Scientist: The target is a thioredoxin-dependent peroxiredoxin from a Bacteroidota bacterium.

Target sequence: MSTKLKPGDIAPDFELFDQNLNKFRLGDLINDKPVVIFFYPKDETKICTKEACCFRDKYDEFIKHGVEVIGISCDSVESHQIFSDKHKLPYRILSDREGSVKDAYGVSKVLGIIKGRETFVVNKEGKIIKIYRDAFSGEEHVEQALEALN

Starting minibinder: QFSSEELRRTFLEVLERRIEKYRKSKMFRRFLEYILEKVEQMSPKEAFKFMKFLYKILEDEEDDEDEEDEDKREFLRDLRRFVERLLRKSQ

Predicted structure:
């Protein structure tokens, strides 16, 4: 059942491969560290590249808060490896090929037209504390995530 | 050549005409109304930045090889073209 998530909800668990074919499971970070999860439409588009690079440029601030940053898209592991290497992304990007994690998080097209872009901040207890939904921004997702951690 | 204020005003006018053009398509009409409502809350400078951002999104969506709905593709093309034309008038 696809129900729109809200702050206070438990973040749906999942397991995906990152750009180096290592498994990432959200459940492994419970009681360890908060996680920023940003869902983006597609590797190498102008907007997604700018968003990913902004997370990279602010990465030290997330690390200062003890926070894991991960990106998720439906691109292949190979695409993510190329994208990550090209732009020197210091965080993991995960391959949701069938879109099942995207669907579990309720990331949908804006009014059926524009692919969604959404960022979730999950505390170390696994509870969502911030959701920012805006298909028409890249860098603001980073600022909104940082604001939630302060 | 358009100032950012003229650009915002003209964009709102074009959006209103497009809302009427697509009035029988609930999905397209609602999307245009959403864009109009966002732009109405923006300063001229913010609207200009938004229009540039919107143009890039529309290019990406128009070029999406997985999109099979031709009416949607035509809608996206129509919207991208008028945004592009307006942005060129601001040079």
């Amino acid at each position: 059942m696809s129900t729109k998530l809200k702050p206070g909800d438990i973040a749906p668990d999942f397991e995906l491969f990152d750009q180096n074919l290592n498994k990432f499971r959200l459940g492994d970070l419970i009681n360890d560290k908060p996680v920023v999860i940003f869902f983006y439409p597609k590797d190498e588009t102008k907007i997604c590249t700018k968003e990913a690079c902004c997370f990279r440029d602010k990465y030290d601030e997330f690390i200062k808060h003890g926070v894991e940053v991960i990106g998720i898209s439906c691109d292949s592991v190979e695409s993510h490896q190329i994208f990550s290497d090209k732009h020197k992304l210091p965080y993991r990007i995960l391959s949701d090929r069938e879109g099942s994690v995207k669907d579990a998080y309720g990331v949908s097209k804006v009014l059926g037209i524009i692919k969604g872009r959404e960022t979730f901040v999950v505390n170390k207890e696994g509870k969502i504390i911030k959701i920012y939904r805006d298909a028409f921004s890249g860098e603001e997702h980073v600022e909104q995530a940082l604001e939630a951690l302060n | 050549q358009f100032s950012s204020e003229e650009l915002r005003r003209t964009f709102l006018e074009v959006l209103e005409r497009r809302i009427e053009k697509y009035r029988k398509s609930k999905m397209f009409r609602r999307f245009l109304e959403y864009i109009l409502e966002k732009v109405e809350q923006m300063s001229p400078k913010e609207a200009f930045k938004f229009m540039k951002f919107l143009y890039k999104i529309l290019e990406d969506e128009e070029d999406d090889e997985d999109e099979e709905d031709e009416d949607k593709r035509e809608f996206l093309r129509d919207l991208r073209r008028f945004v592009e034309r307006l942005l060129r008038k601001s040079q």

All structures and binding effects here are computed predictions, not experimental measurements.

Scientist: Would the binder bind better or worse after Met27Lys, in its second helix?

Colleague: Neither, the prediction is similar, so the starting design remains the incumbent. Lysine rests against target Ile113 as methionine does, probably through the hydrocarbon part of its side chain. Binder Phe75 loses contact with that isoleucine, at no apparent net cost.

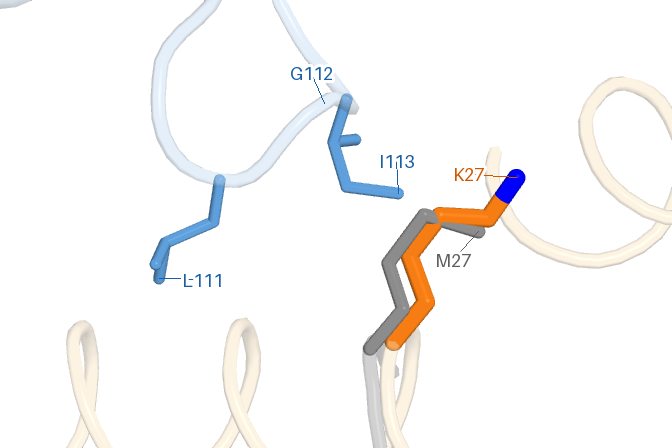
Met27Lys beside target Leu111, Gly112 and Ile113, with the old side chain gray, the new one orange and target residues blue. Each close-up shows one of several predicted models, with close polar atoms joined by dashes; the text goes by what most predictions agree on, which may be fewer bonds.

Scientist: Are Arg30Tyr, Phe31Val, Phe50Glu and Lys72Tyr together favourable or unfavourable?

Colleague: Strongly unfavourable, as modelled. In the incumbent, Arg30 grazes target Leu111, Phe31 covers Leu111, Ile113 and Ile114, and Phe50 meets Phe136. Lys72 hydrogen-bonds to the backbone of target Gly112 and Ile113. The variant has no reliable placement on the target. Shrinking one aromatic and replacing another with a charge could spoil the hydrophobic face, but no edit is tested alone.

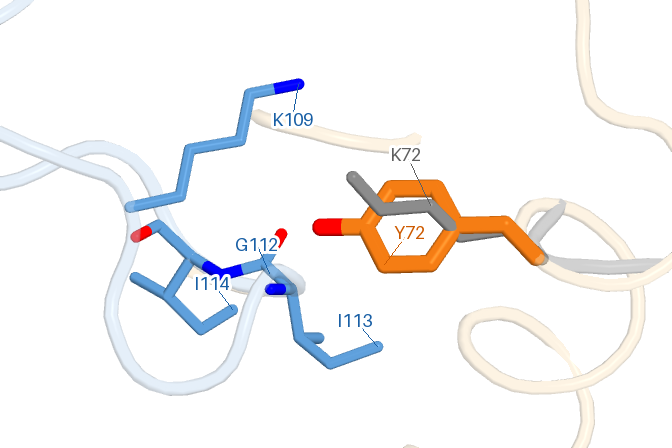
Lys72Tyr, overlaid on the earlier design's pose, with target Lys109, Gly112, Ile113 and Ile114.

Scientist: How would Tyr34Met, in the second helix, change engagement with the target?

Colleague: Predicted engagement is essentially unchanged, and the incumbent stays. Methionine reaches the same target residues as tyrosine, Val110, Leu111 and Phe136, while binder Lys38 gains contact with Phe136. A long, flexible nonpolar side chain can apparently stand in for the ring.

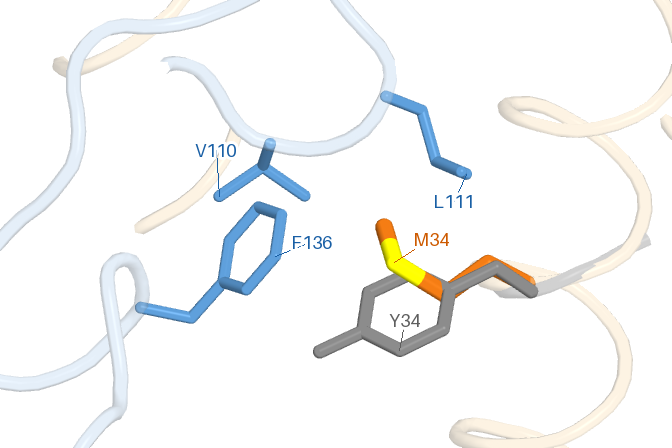
Tyr34Met with target Val110, Leu111 and Phe136.

Scientist: Would binding be better or worse with Met27Pro, Phe50Leu, Asp64Ile and Phe75Gln?

Colleague: Far worse, the predictions say. In the incumbent, Met27 and Phe75 lie against target Ile113, Phe50 touches Phe136, and Asp64 forms a salt bridge with Lys115. The variant's position on the target is too uncertain to read contacts from. Proline can disrupt a helix and isoleucine cannot form a salt bridge, though the individual costs are unknown.

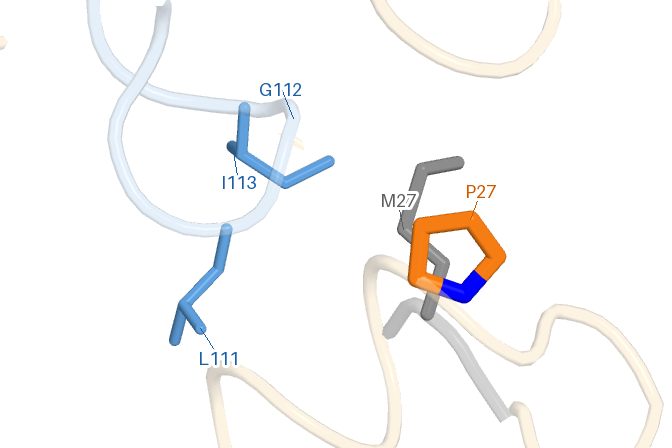
Met27Pro with target Leu111, Gly112 and Ile113.

Scientist: Is Lys56His, in the third helix, favourable or unfavourable?

Colleague: Favourable in the prediction, and it becomes the incumbent. Lysine lies against target Ile47, whereas histidine settles against Lys46. A mostly neutral ring may be a better neighbour for that positive residue than another lysine. The gain comes even though binder Glu59 loses its salt bridge with Lys46.

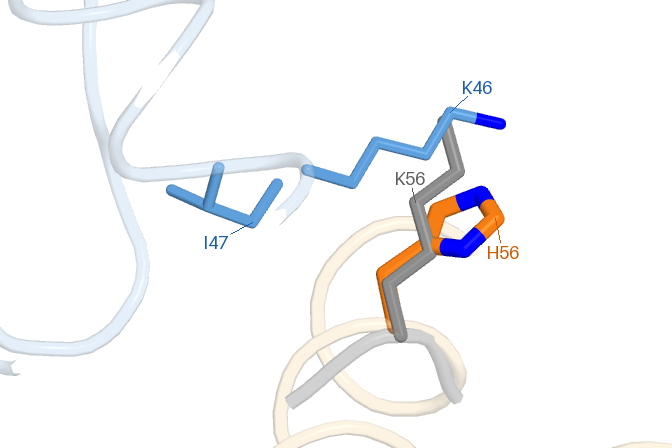
Lys56His with target Lys46 and Ile47.

Scientist: What would Asp64Leu, in the loop after that helix, do to engagement?

Colleague: It is expected to weaken it, so Asp64 stays. Aspartate pairs with target Lys115, while leucine leans on Lys42 instead. Binder Glu67 also loses its salt bridge to target Lys109. Binder Asp60 gains a hydrogen bond to the backbone of target Lys46, but that seems too little to replace the charge pairing.

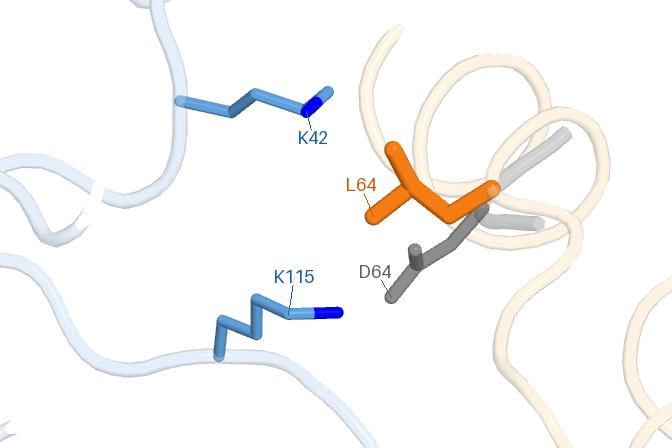
Asp64Leu with target Lys42 and Lys115.

Scientist: Would the binder do better or worse after Phe53Gln, in the third helix?

Colleague: Better, by prediction, and this is the new incumbent. Phenylalanine touches target Ile47 and Phe136, while glutamine keeps only Phe136. The contacts alone don't explain the gain. Perhaps this spot suits a smaller, polar side chain better than a bulky ring.

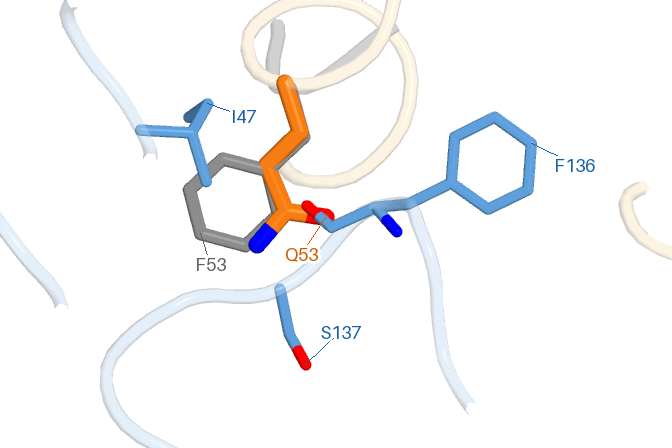
Phe53Gln with target Ile47, Phe136 and Ser137.

Scientist: Is the loop edit Ser25Asn favourable or unfavourable?

Colleague: Neither; it looks neutral in the model and isn't kept. Both side chains are small and polar, and neither makes a lasting contact with the target.

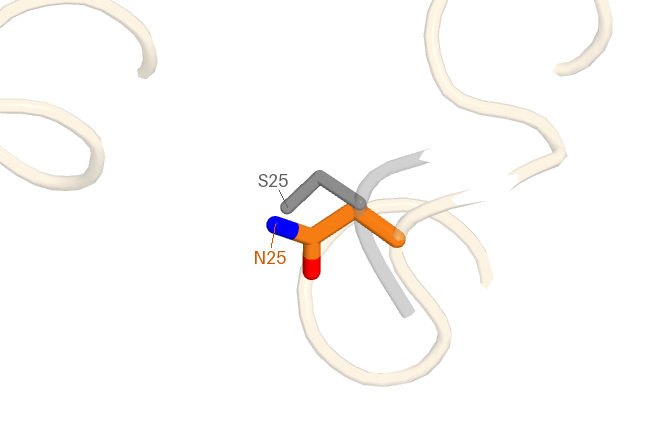
Ser25Asn, with no target residue near enough to draw.

Scientist: How would Met27Lys, Glu59Tyr, Glu61Asn and Asp63Gln together change engagement?

Colleague: They strengthen predicted engagement, and all four enter the incumbent. Lys27 preserves the contact with target Ile113. Asn61, like the glutamate, touches target Ile114 and hydrogen-bonds to the backbone of Lys115. Positions 59 and 63 have no stable target contact before or after, while binder Ile57 newly reaches target Ile47.

Thinning out the acidic residues of the third helix might ease repulsion within the binder. Met27Lys alone looks neutral on the starting design, but no single edit can take the credit here.

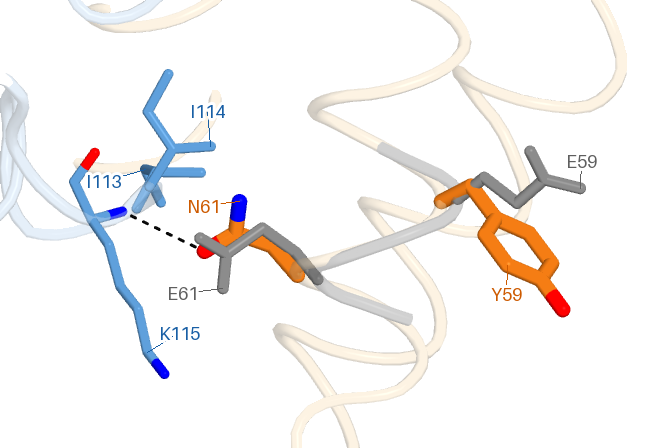
Glu61Asn and Glu59Tyr with target Ile113, Ile114 and Lys115.

Scientist: Would binding be better or worse after Tyr34Val?

Colleague: Worse, according to the model, so tyrosine stays. It spans target Val110, Leu111 and Phe136, whereas valine only brushes Leu111. Binder Gln53 also loses Phe136. New contacts from binder Arg30 to Leu111, Phe31 to Phe136 and Leu76 to Ile113 evidently don't compensate. Since methionine is tolerated, reach seems to matter more than aromaticity, and valine is also less suited to a helix.

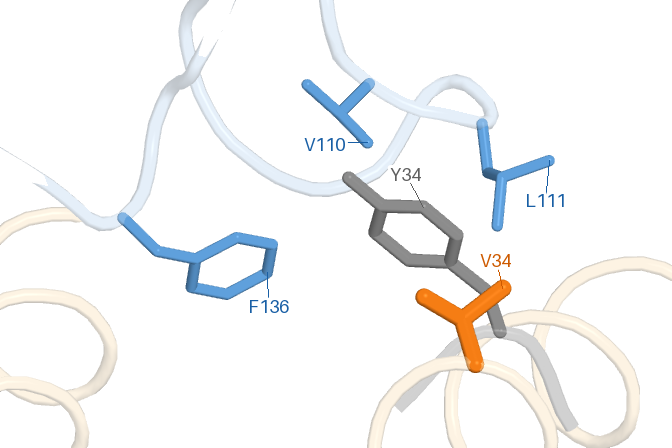
Tyr34Val with target Val110, Leu111 and Phe136.

Scientist: Are Lys27Arg, Phe50Leu, Gln53Lys and Leu76Ile favourable or unfavourable as a set?

Colleague: Very unfavourable in the prediction, so none is kept. Arg27 only skims target Ile113, where lysine sits against it, though Ile76 makes fuller contact there than leucine. Leu50 still touches target Phe136. Lys53 retains target Ile47 but trades packing on Phe136 for a hydrogen bond to its backbone.

Elsewhere, binder His56 loses its incumbent contact with Ile47, and Asp64 loses its salt bridge to Lys115. Those losses may contribute, but the edits' effects can't be separated.

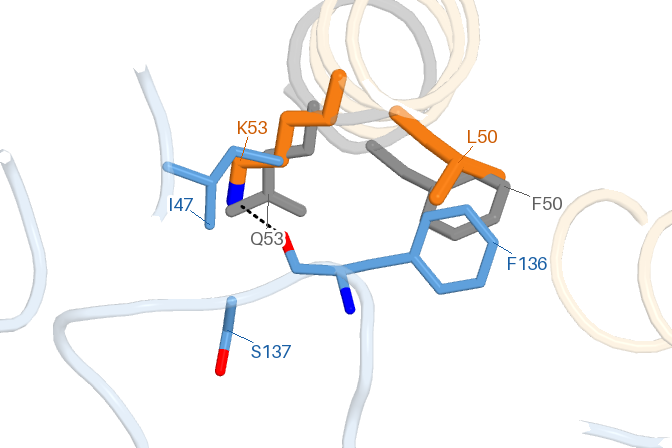
Gln53Lys and Phe50Leu with target Ile47, Phe136 and Ser137.

Scientist: How would Glu20Gln, in the first helix, alter engagement?

Colleague: Computed engagement stays about level, and the incumbent stands. Neither residue holds a contact with the target, so removing this charge probably makes little difference to the interface.

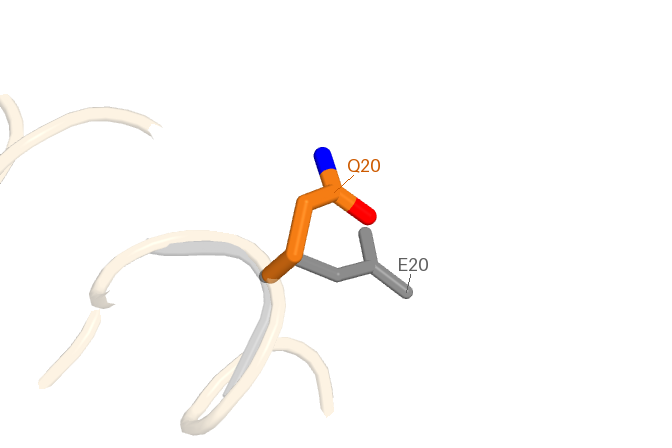
Glu20Gln, with no target residue close enough to show.

Scientist: Would the binder bind better or worse after Gln53Ser?

Colleague: Neither, it should be similar by prediction, so glutamine stays. In the current incumbent it touches both target Ile47 and Phe136. Serine gives up that packing and hydrogen-bonds to the backbone of Phe136, which may offset the loss. This fits the idea that position 53 needs little bulk.

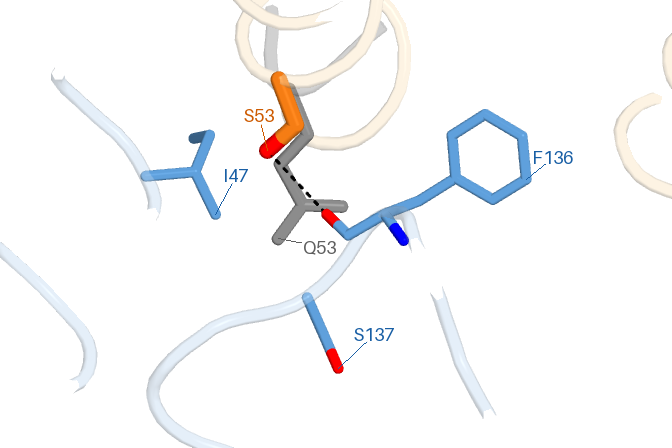
Gln53Ser with target Ile47, Phe136 and Ser137.

Scientist: Is Thr10Ala, in the first helix, favourable or unfavourable?

Colleague: It is predicted to be neutral and isn't carried forward. Alanine generally suits helices better than threonine, but neither engages the target from here.

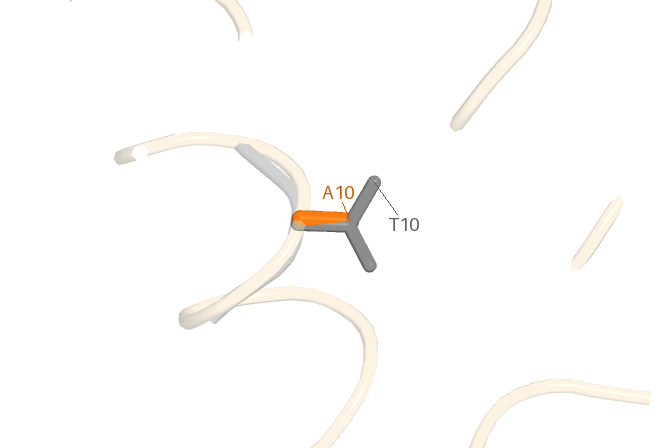
Thr10Ala, with no target residue within drawing range.

Scientist: How would Arg30Asn, Phe31Met, Phe50Val and Ile57Leu change engagement?

Colleague: They greatly weaken it in the model, so the incumbent stays. Of the original residues, Arg30 grazes target Leu111, Phe31 covers Leu111, Ile113 and Ile114, Phe50 meets Phe136, and Ile57 bridges Ile47, Ile114 and Phe136. No dependable bound arrangement emerges for the variant. The replacements at 31, 50 and 57 are all nonpolar, so shape may matter as well as hydrophobicity, although no one edit can be blamed.

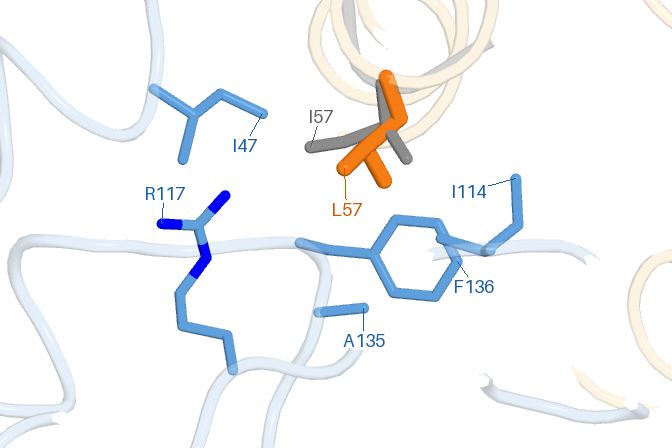
Ile57Leu with target Ile47, Ile114, Arg117, Ala135 and Phe136.

Scientist: Which design is best overall?

Colleague: The one carrying Met27Lys, Phe53Gln, Lys56His, Glu59Tyr, Glu61Asn and Asp63Gln. It is predicted to bind far better than the start, with a confidently modelled interface.

Final sequence: QFSSEELRRTFLEVLERRIEKYRKSKKFRRFLEYILEKVEQMSPKEAFKFMKQLYHILYDNEQDEDEEDEDKREFLRDLRRFVERLLRKSQ

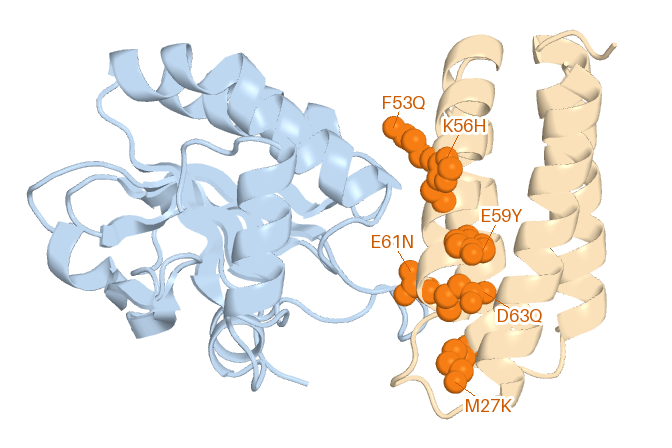
The whole final complex, with the target pale blue, the binder pale orange and side chains that differ from the start as orange spheres.

Scientist: What does this target want from a binder?

Colleague: The predictions favour a hydrophobic face over its exposed loop residues. Binder Phe28, Phe31, Phe75 and Lys27 gather around target Ile113, while Tyr34, Ile35, Phe50, Leu54 and Ile57 surround target Phe136. Position 34 needs the reach of tyrosine or methionine to extend to target Val110 and Leu111.

Around that face they favour polar residues: glutamine or serine at 53, histidine at 56 beside target Lys46, and backbone hydrogen bonds from Asn61 and Lys72. Acidic side chains at 64 and 67 pair with target Lys115 and Lys109.

They argue against a short side chain like valine at 34, phenylalanine at 53, and replacing the charge at 64 with leucine. Every variant altering Phe31 or Phe50 fares far worse, though always alongside other edits, so keeping both rings is the cautious choice.